Nanobody design against a Vibrio DUF4087 protein

The target is a DUF4087 domain-containing protein from Vibrio.

Target sequence: MKFKFMLCALLLPLSLHAAENRCGWVLNPTPHNVWLHDRDGTWTISMMGDYLEETPSLYRFSEAFVDESQVVRNNGVYGYACACMKVNIDQERERITKIYQVNQLSLKRCQDDRAIADYVLD

Starting nanobody: QVQLVESGGGLVQAGGSLRLACIASGRTSSIYSMAWFRQAPGKEREFVAAIGWIDGSTYYGESVKGRFTISRDNAKNTVYLQMNRLKPEDTAVYFCAAYVLGFGSGYGGKGGNFWGQGTQVTVSS

The two are predicted to dock like this:
């Protein structure tokens, strides 16, 4: 949703933005190009020219994928996997701006989710 | 592939200072953090300090906090460790590590994806 409703100071509460739990395919096919594809869309974590800069977020991402059998690799550390992530979203830019937690899932979890299963087979 | 070369080690008297450097080369575009570890003979490898490559955030082990300072020069692909008020207990081989963004970048590498060969620091009493 790109449109922010203009706050009328007299009538509308401010929207609260809390950390969200989002689950889906996590793709990192090339250096610094990383995104999450979930049921609601595709959320950029990092890309050339618009990096995720917050070092703890990058560490949480990179250290989370401990089960090598559940990562599909195309070259070195690159490829895709399935995960749930607790994150901050910038809805307008379709970005993840901070990562609080990453929990690796089996590949089967994303393969069995009909809303997203076909994304990585393309 | 990232290659790391440490320098600046040597012999110094207790209370003295040394400055270590680590130069990264190769496919450095994915580096998001660099760190120093050390290992004394017969002991497990110990975390010393780390720095965020992009945001410059710094982290220190408890035994060196207040005495050591990590810094970076991104233009030279170099990280530094300024070591002050050195103690005999700081004697070790000091290793540089680089962390690359990706899947399992810390898995199997106990705190790093790529390692240098190390530089010896010896603090005499």

Every structure and every verdict on binding here is a prediction drawn from a computer model, not a measurement.

The first trial changes the binder's serine 105 to leucine (numbering runs sequentially along each chain). This CDR3 serine makes a backbone hydrogen bond with target Ser62. Predicted binding after the mutation is reduced. Leucine keeps the bond and reaches target Val77, but binder Ser30 and Leu101 lose touch with target Tyr78 and His32, which may outweigh the gain. The starting design remains the parent, the design on which the next trial is built.

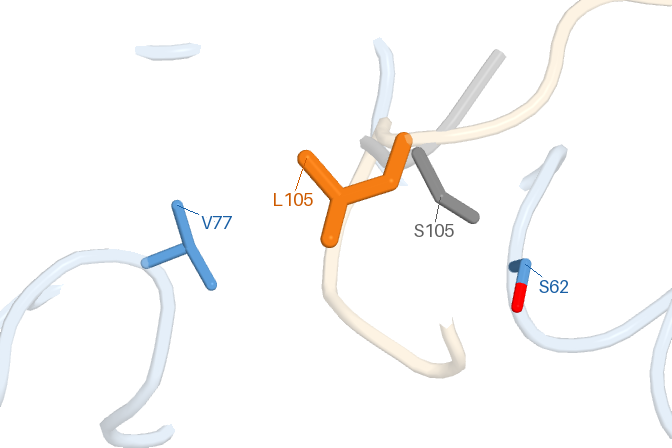
Serine 105 to leucine near target Ser62 and Val77, with the old side chain gray, the new one orange and target residues blue. The close-ups each come from a single predicted structure, whose polar contacts are dashed; the description keeps to bonds found in a majority of the models.

The second trial changes serine 29 to aspartate in CDR1 and glycine 102 to serine in CDR3. Their backbones hydrogen-bond to target His32 and Ser62, respectively. Owing to the pair, the modelled complex weakens, and both are dropped. Asp29 keeps its bond, while Ser102 trades its own for contact with target Tyr78. Binder Phe103 also loses its backbone bond with target Val77, so the added side chain may disturb the loop.

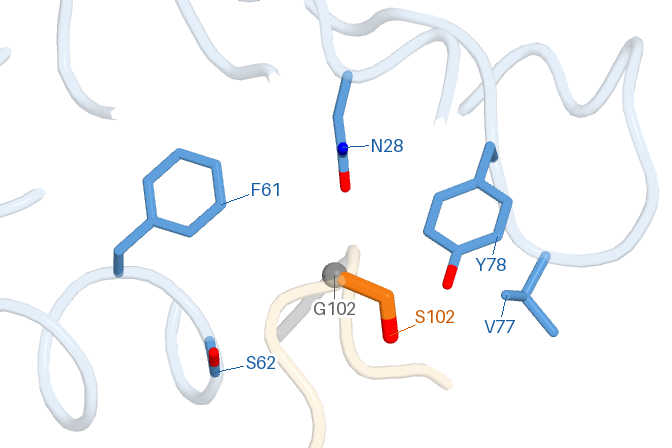
Glycine 102 to serine near target Asn28, Ser62 and Tyr78.

Next come tyrosine 99 to leucine and serine 105 to tyrosine, both in CDR3. Tyr99 rests against target Tyr59, and Ser105 has its backbone bond with target Ser62. Engineered into the parent, these mutations are predicted to tighten binding, and the variant becomes the new parent. The nanobody shifts on the target: Leu99 meets target Leu58 and Tyr59, Tyr105 gives up the bond and lies against target Val77, and binder Tyr32 finds target His32, Ser46 and Tyr51. Leucine at 105 also reached Val77, so the gain may depend on the whole new arrangement.

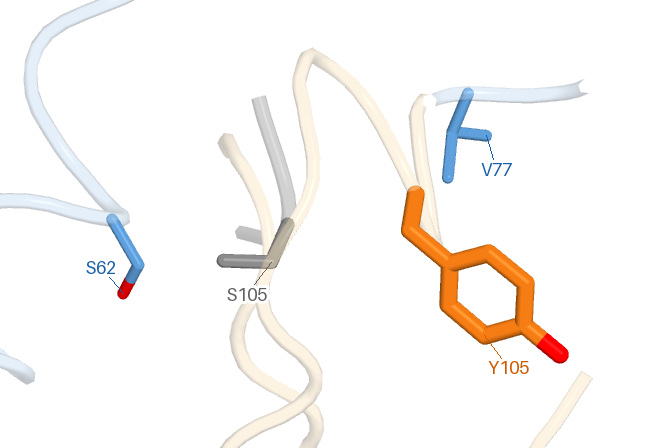
Serine 105 to tyrosine near target Ser62 and Val77.

The fourth trial changes alanine 35 to tryptophan in CDR1 and asparagine 113 to valine in CDR3. Both old residues touch and hydrogen-bond to target Tyr59, and Asn113 also bonds to target Ser62 and Glu63. Computed binding is greatly reduced, so the parent stays. Trp35 lies against target Thr55, Val113 makes no lasting contact, and binder Arg45 loses its salt bridge to Glu63. Valine cannot replace an amide's hydrogen bonds, though the bulky tryptophan may share the blame.

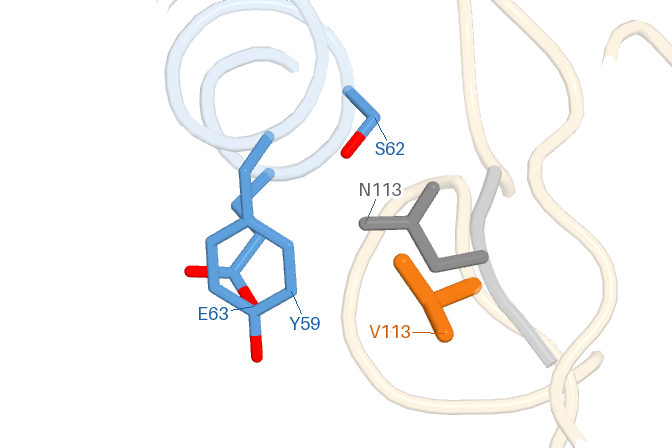
Asparagine 113 to valine near target Tyr59, Ser62 and Glu63.

Asparagine 113 to phenylalanine is then tried alone, replacing the same partner of target Tyr59, Ser62 and Glu63. The predicted complex weakens sharply, and the mutation is discarded. The model cannot place this nanobody reliably, so there are no new contacts to read. A large nonpolar ring probably suits this polar spot poorly.

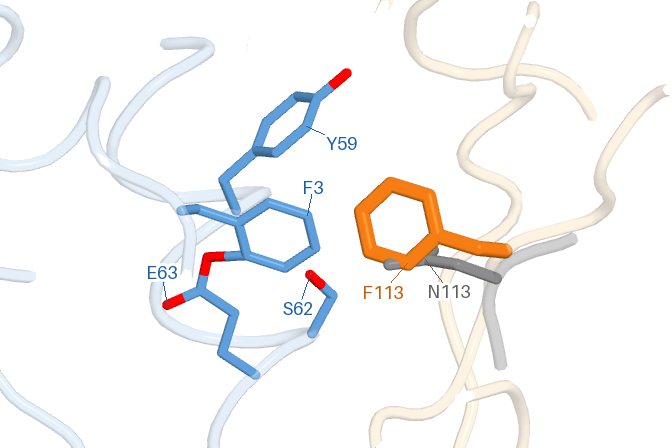
Asparagine 113 to phenylalanine with target Tyr59, Ser62 and Glu63.

The sixth trial changes serine 33 to leucine in CDR1 and alanine 97 to leucine in CDR3. The backbone of Ser33 bonds to target Tyr59, which Ala97 only grazes. These mutations loosen modelled binding and are not kept. Leu33 loses the bond and meets target Thr55, Leu97 gains nothing, and the salt bridge from binder Arg45 to target Glu63 disappears. The extra bulk may unsettle the fit around target Tyr59.

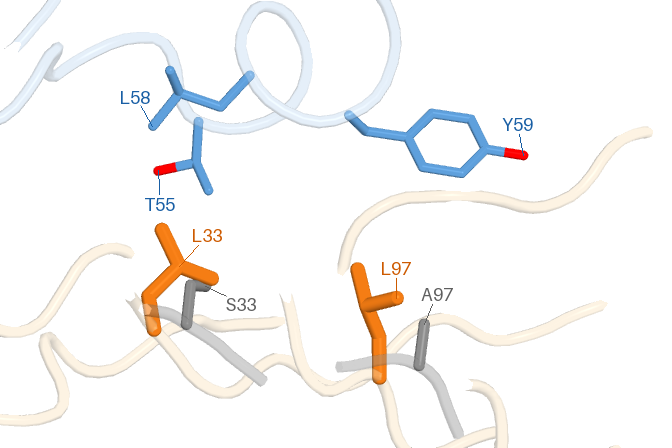
Serine 33 to leucine and alanine 97 to leucine near target Thr55, Leu58 and Tyr59.

Asparagine 113 to tyrosine follows, again replacing the amide that bonds to target Tyr59, Ser62 and Glu63. Predicted binding is greatly reduced, and the parent is unchanged. No reliable binding arrangement emerges. Tyrosine can form hydrogen bonds, but its hydroxyl sits at the far end of a rigid ring, probably too far out to stand in for asparagine.

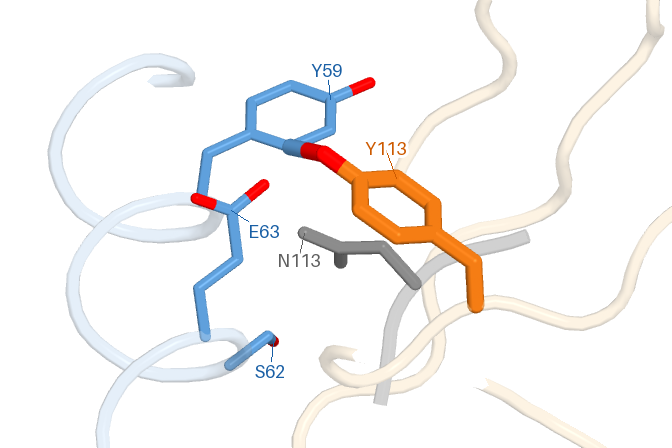
Asparagine 113 to tyrosine near target Tyr59, Ser62 and Glu63.

The eighth trial changes glycine 52 to tyrosine in CDR2 and phenylalanine 103 to tyrosine in CDR3. Gly52 has no stable contact, while Phe103 sits in a pocket formed by target Val26, Asn28, Phe65, Val71, Gly79, Tyr80 and Ala81. Owing to the pair, the computed complex strengthens, giving a new parent. Tyr52 lies against target Tyr51, Thr55 and Leu58 and bonds to the backbone of target Leu52. Tyr103 stays in the pocket and bonds to the backbone of Val26. Either could explain the gain, and this trial alone cannot separate them.

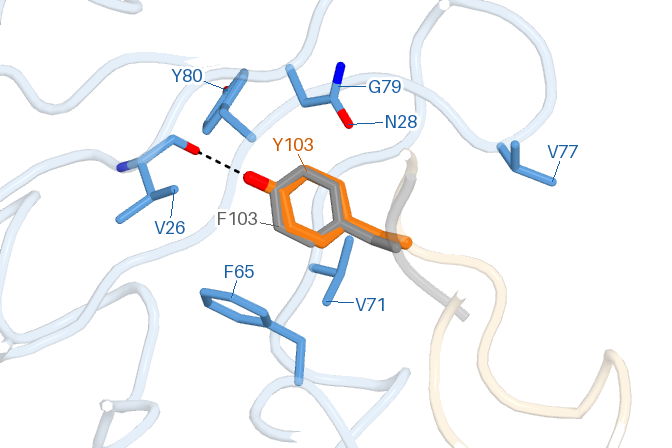
Phenylalanine 103 to tyrosine among target Val26, Asn28, Phe65, Val71 and Tyr80.

The ninth trial changes tyrosine 103 back to phenylalanine, removing the hydroxyl bonded to target Val26. The mutation is predicted to tighten binding and is carried forward. The ring keeps its other pocket contacts and its backbone bonds with target Arg73 and Val77. Burying a hydroxyl in this largely nonpolar pocket probably costs more than its hydrogen bond repays. The previous gain can therefore be credited to binder Tyr52.

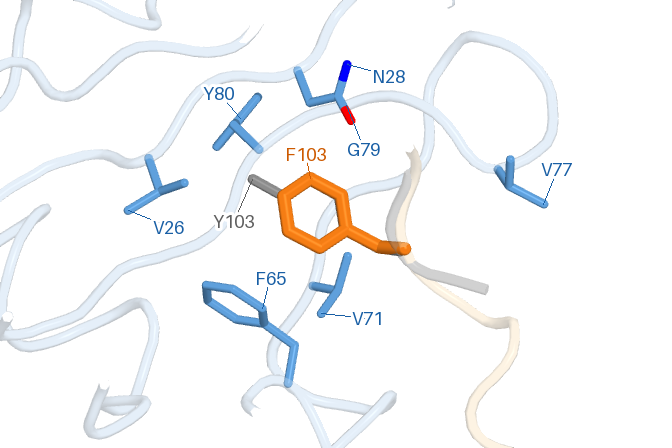
Tyrosine 103 to phenylalanine among target Val26, Asn28, Phe65, Val71 and Tyr80.

Asparagine 113 to phenylalanine is now tried in this parent, where the asparagine touches target Tyr59 and bonds to target Ser62 and Glu63. Modelled binding is greatly reduced, and asparagine stays. The ring still meets Tyr59 but makes neither hydrogen bond, which supports the idea that this site needs a compact polar side chain.

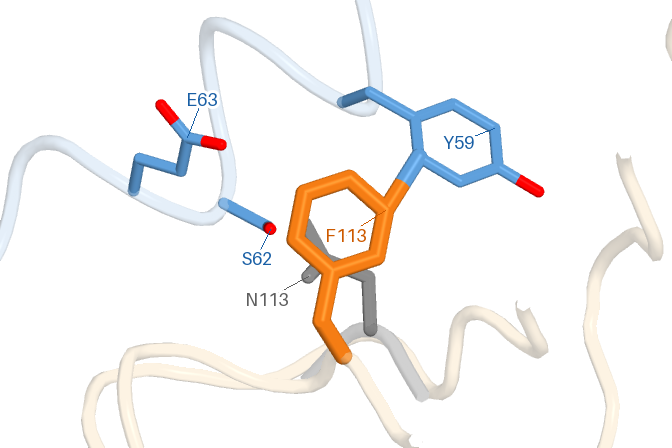
Asparagine 113 to phenylalanine beside target Tyr59, Ser62 and Glu63.

The eleventh trial changes tyrosine 32 to arginine in CDR1 and leucine 99 to isoleucine. Tyr32 bonds to target His32 and Ser46 and touches target Tyr51 and Leu58, while Leu99 touches target Leu58 and Tyr59. The predicted complex weakens sharply, so neither is kept. Ile99 preserves leucine's contacts and adds target Ser62, but Arg32 exchanges all of tyrosine's for a bond to target Tyr78. Losing the ring is the likelier cause, though it is not tested alone.

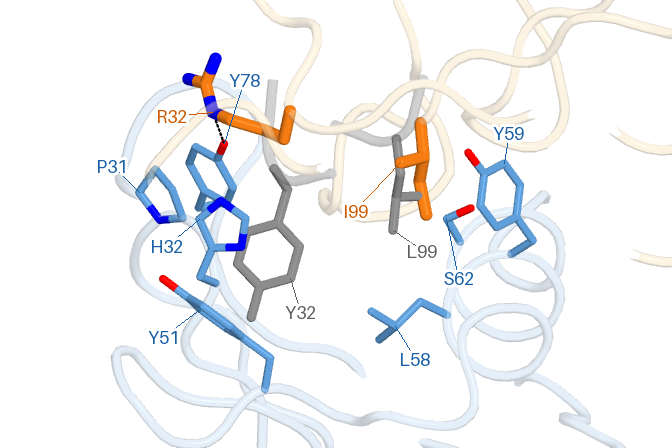
Tyrosine 32 to arginine and leucine 99 to isoleucine near target His32, Tyr51, Leu58, Tyr59 and Tyr78.

Next are isoleucine 54 to proline and aspartate 55 to asparagine, CDR2 residues that touch target His32 and Tyr51, respectively. These mutations roughly preserve computed binding, and the parent is retained. Pro54 loses contact and Asn55 only brushes Tyr51, but binder Ser57 now touches and bonds to that tyrosine. This apparent compensation suggests an adaptable part of the interface.

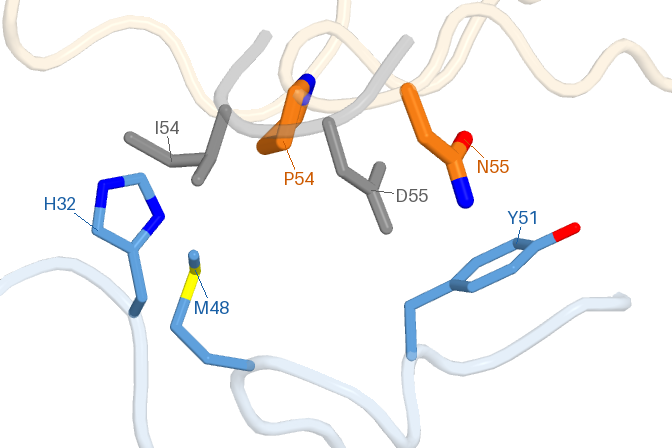
Isoleucine 54 to proline and aspartate 55 to asparagine near target His32, Met48 and Tyr51.

The thirteenth trial changes serine 33 to leucine and, in CDR3, tyrosine 107 to phenylalanine. Ser33 now only grazes target Thr55 and Tyr59, and Tyr107 has no stable contact. Predicted binding is reduced, and both are dropped. Leu33 gains contact with target Tyr59, while Phe107 stays clear of the target. The contacts do not explain the loss.

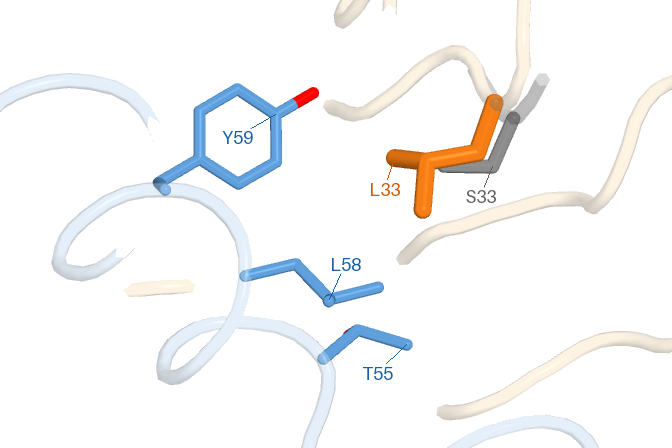
Serine 33 to leucine near target Thr55, Leu58 and Tyr59.

Tyrosine 52 to leucine is then paired with leucine 99 to tyrosine. Tyr52 touches target Tyr51 and Leu58 and bonds to the backbone of target Leu52, while Leu99 lies against target Leu58 and Tyr59. The modelled complex weakens greatly, and the parent stands. The model finds no dependable placement for this variant. Leucine cannot make the hydrogen bond from position 52, and the change at 99 undoes part of an earlier favorable pair, so both may contribute.

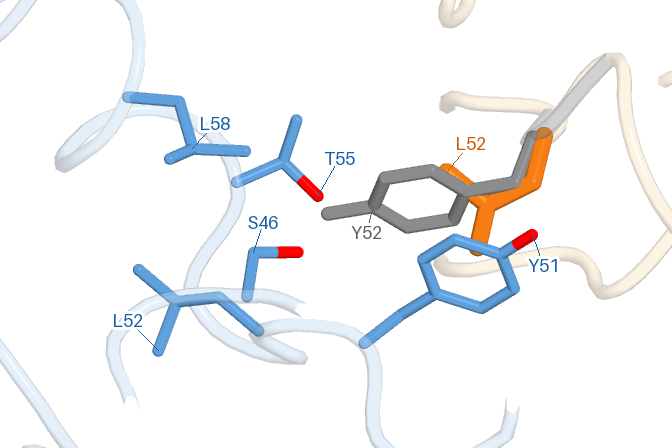
Tyrosine 52 to leucine, laid onto the parent's pose, near target Tyr51, Leu52 and Leu58.

The fifteenth trial changes the same residues on either side of target Leu58, this time tyrosine 52 to arginine and leucine 99 to asparagine. Predicted binding is about preserved, and the parent is not replaced. Arg52 keeps the contact with target Tyr51 and the bond to target Leu52. Asn99 keeps leucine's contacts and adds bonds to target Ser62 and the Leu58 backbone, although binder Asn113 loses its own bond to Ser62. Polar residues seem acceptable here when gains offset losses.

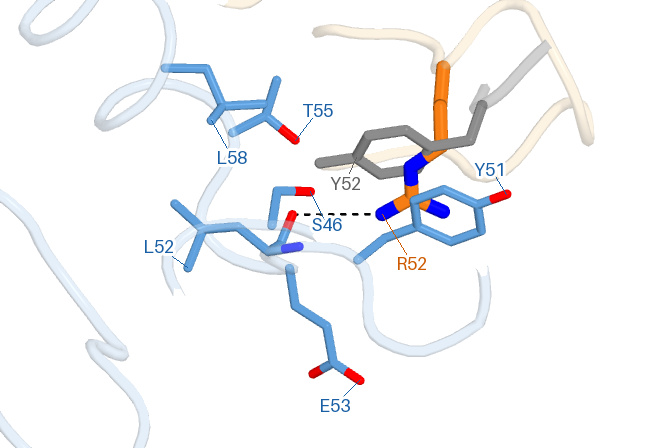
Tyrosine 52 to arginine near target Tyr51, Leu52, Thr55 and Leu58.

The sixteenth trial changes serine 33 to threonine and tyrosine 52 to lysine. Ser33 skims target Thr55 and Tyr59, and Tyr52 engages target Tyr51, Leu52 and Leu58. Computed binding is reduced, so neither is adopted. Thr33 sits closer to Thr55 and Tyr59, and Lys52 bonds to Leu52 and Thr55 but leaves Leu58. Arginine also left Leu58 with no net penalty, so the cause is unclear, although every variant that enlarges binder residue 33 has fared worse.

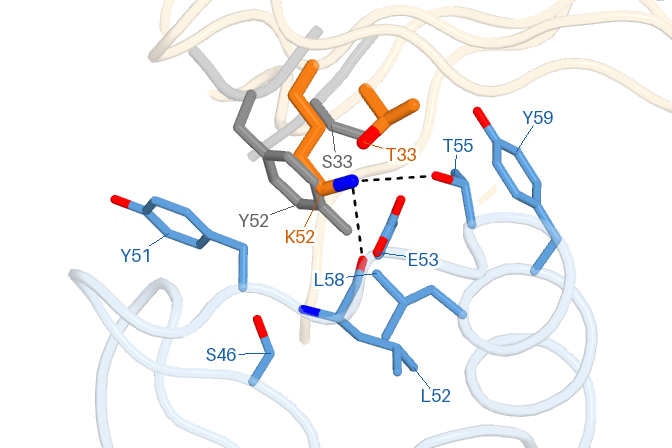
Tyrosine 52 to lysine and serine 33 to threonine near target Tyr51, Leu52, Thr55 and Tyr59.

Two CDR3 mutations follow, glycine 104 to histidine and glycine 111 to glutamine. Gly104 just brushes target Glu68 and Arg73, and Gly111 does the same to target Ser62. Owing to the pair, the predicted complex strengthens, and it becomes the parent. His104 rests against target Val77, while Gln111 remains marginal. Binder Tyr105 gains a backbone bond to Arg73, and binder Tyr107 reaches Arg73 and target Gly76. Replacing flexible glycines may steady the loop against this surface.

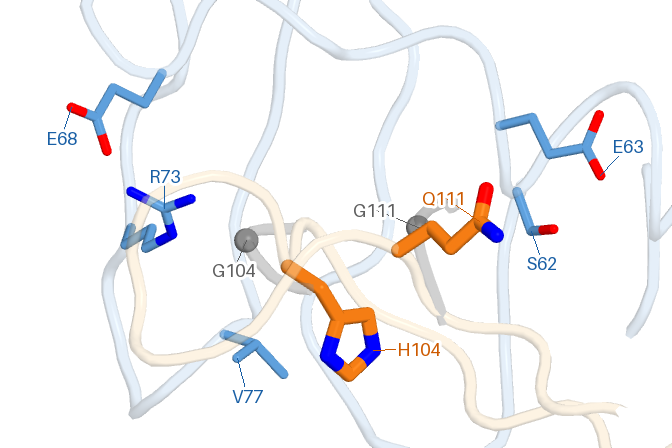
Glycine 104 to histidine and glycine 111 to glutamine near target Ser62, Glu63, Arg73 and Val77.

The eighteenth trial changes phenylalanine 103 to tyrosine and histidine 104 to glycine. Phe103 fills the pocket at target Phe65 and Val71, and His104 touches target Val77. These mutations greatly loosen modelled binding and are rejected. Tyr103 again bonds to target Val26, but Gly104 leaves Val77 and binder Tyr107 loses target Arg73 and Gly76. The hydroxyl was unfavorable before, and losing histidine probably adds to the cost.

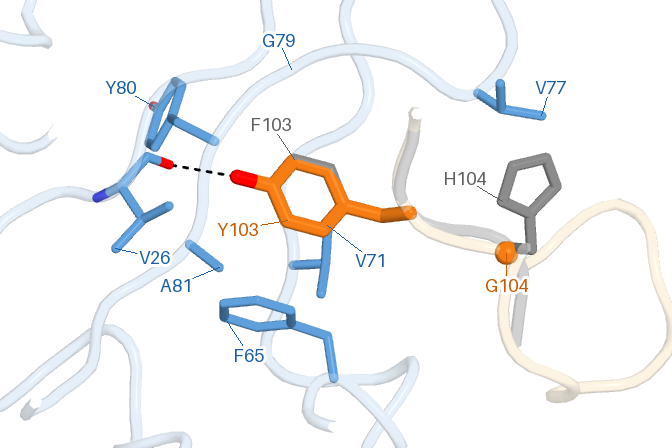
Phenylalanine 103 to tyrosine and histidine 104 to glycine near target Val26, Phe65, Val71 and Val77.

The best design is therefore that of the seventeenth trial, carrying Tyr52, Leu99, His104, Tyr105 and Gln111. It is predicted to bind far better than the start, with a confidently modelled interface.

Final sequence: QVQLVESGGGLVQAGGSLRLACIASGRTSSIYSMAWFRQAPGKEREFVAAIYWIDGSTYYGESVKGRFTISRDNAKNTVYLQMNRLKPEDTAVYFCAALVLGFHYGYGGKQGNFWGQGTQVTVSS

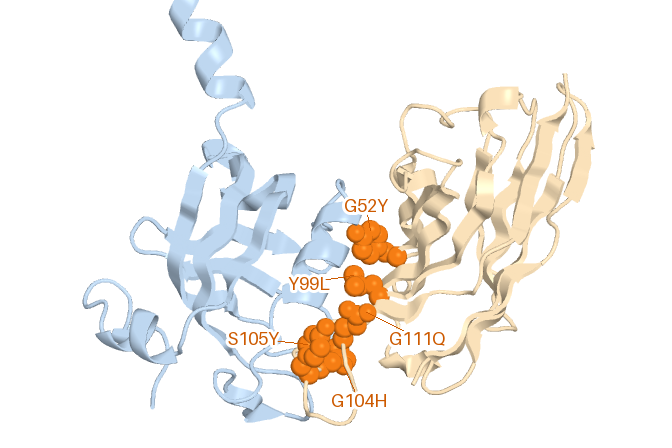
The final complex, with the target pale blue, the binder pale orange and side chains that differ from the start as orange spheres.

For this target, the predictions favor phenylalanine at binder position 103, in the pocket lined by target Phe65, Val71 and Tyr80, followed by His104, Tyr105 and Tyr107 covering the surface around target Val66, Arg73 and Val77. They favor a compact amide, asparagine, at binder 113 for target Ser62 and Glu63, and tyrosine at binder 32 for target His32, Ser46 and Tyr51. Binder 52 does well with a large side chain that can cover target Tyr51 and bond to the Leu52 backbone, and binder 99 with a medium-sized one against target Leu58 and Tyr59. Tyrosine with leucine serves at those two positions, and arginine with asparagine does about as well.

The predictions disfavor a hydroxyl at binder 103, aromatic or nonpolar replacements at 113 and, less certainly, added bulk at 33, 35 and 97, near target Tyr59. They also show that an extra contact or hydrogen bond need not improve a design.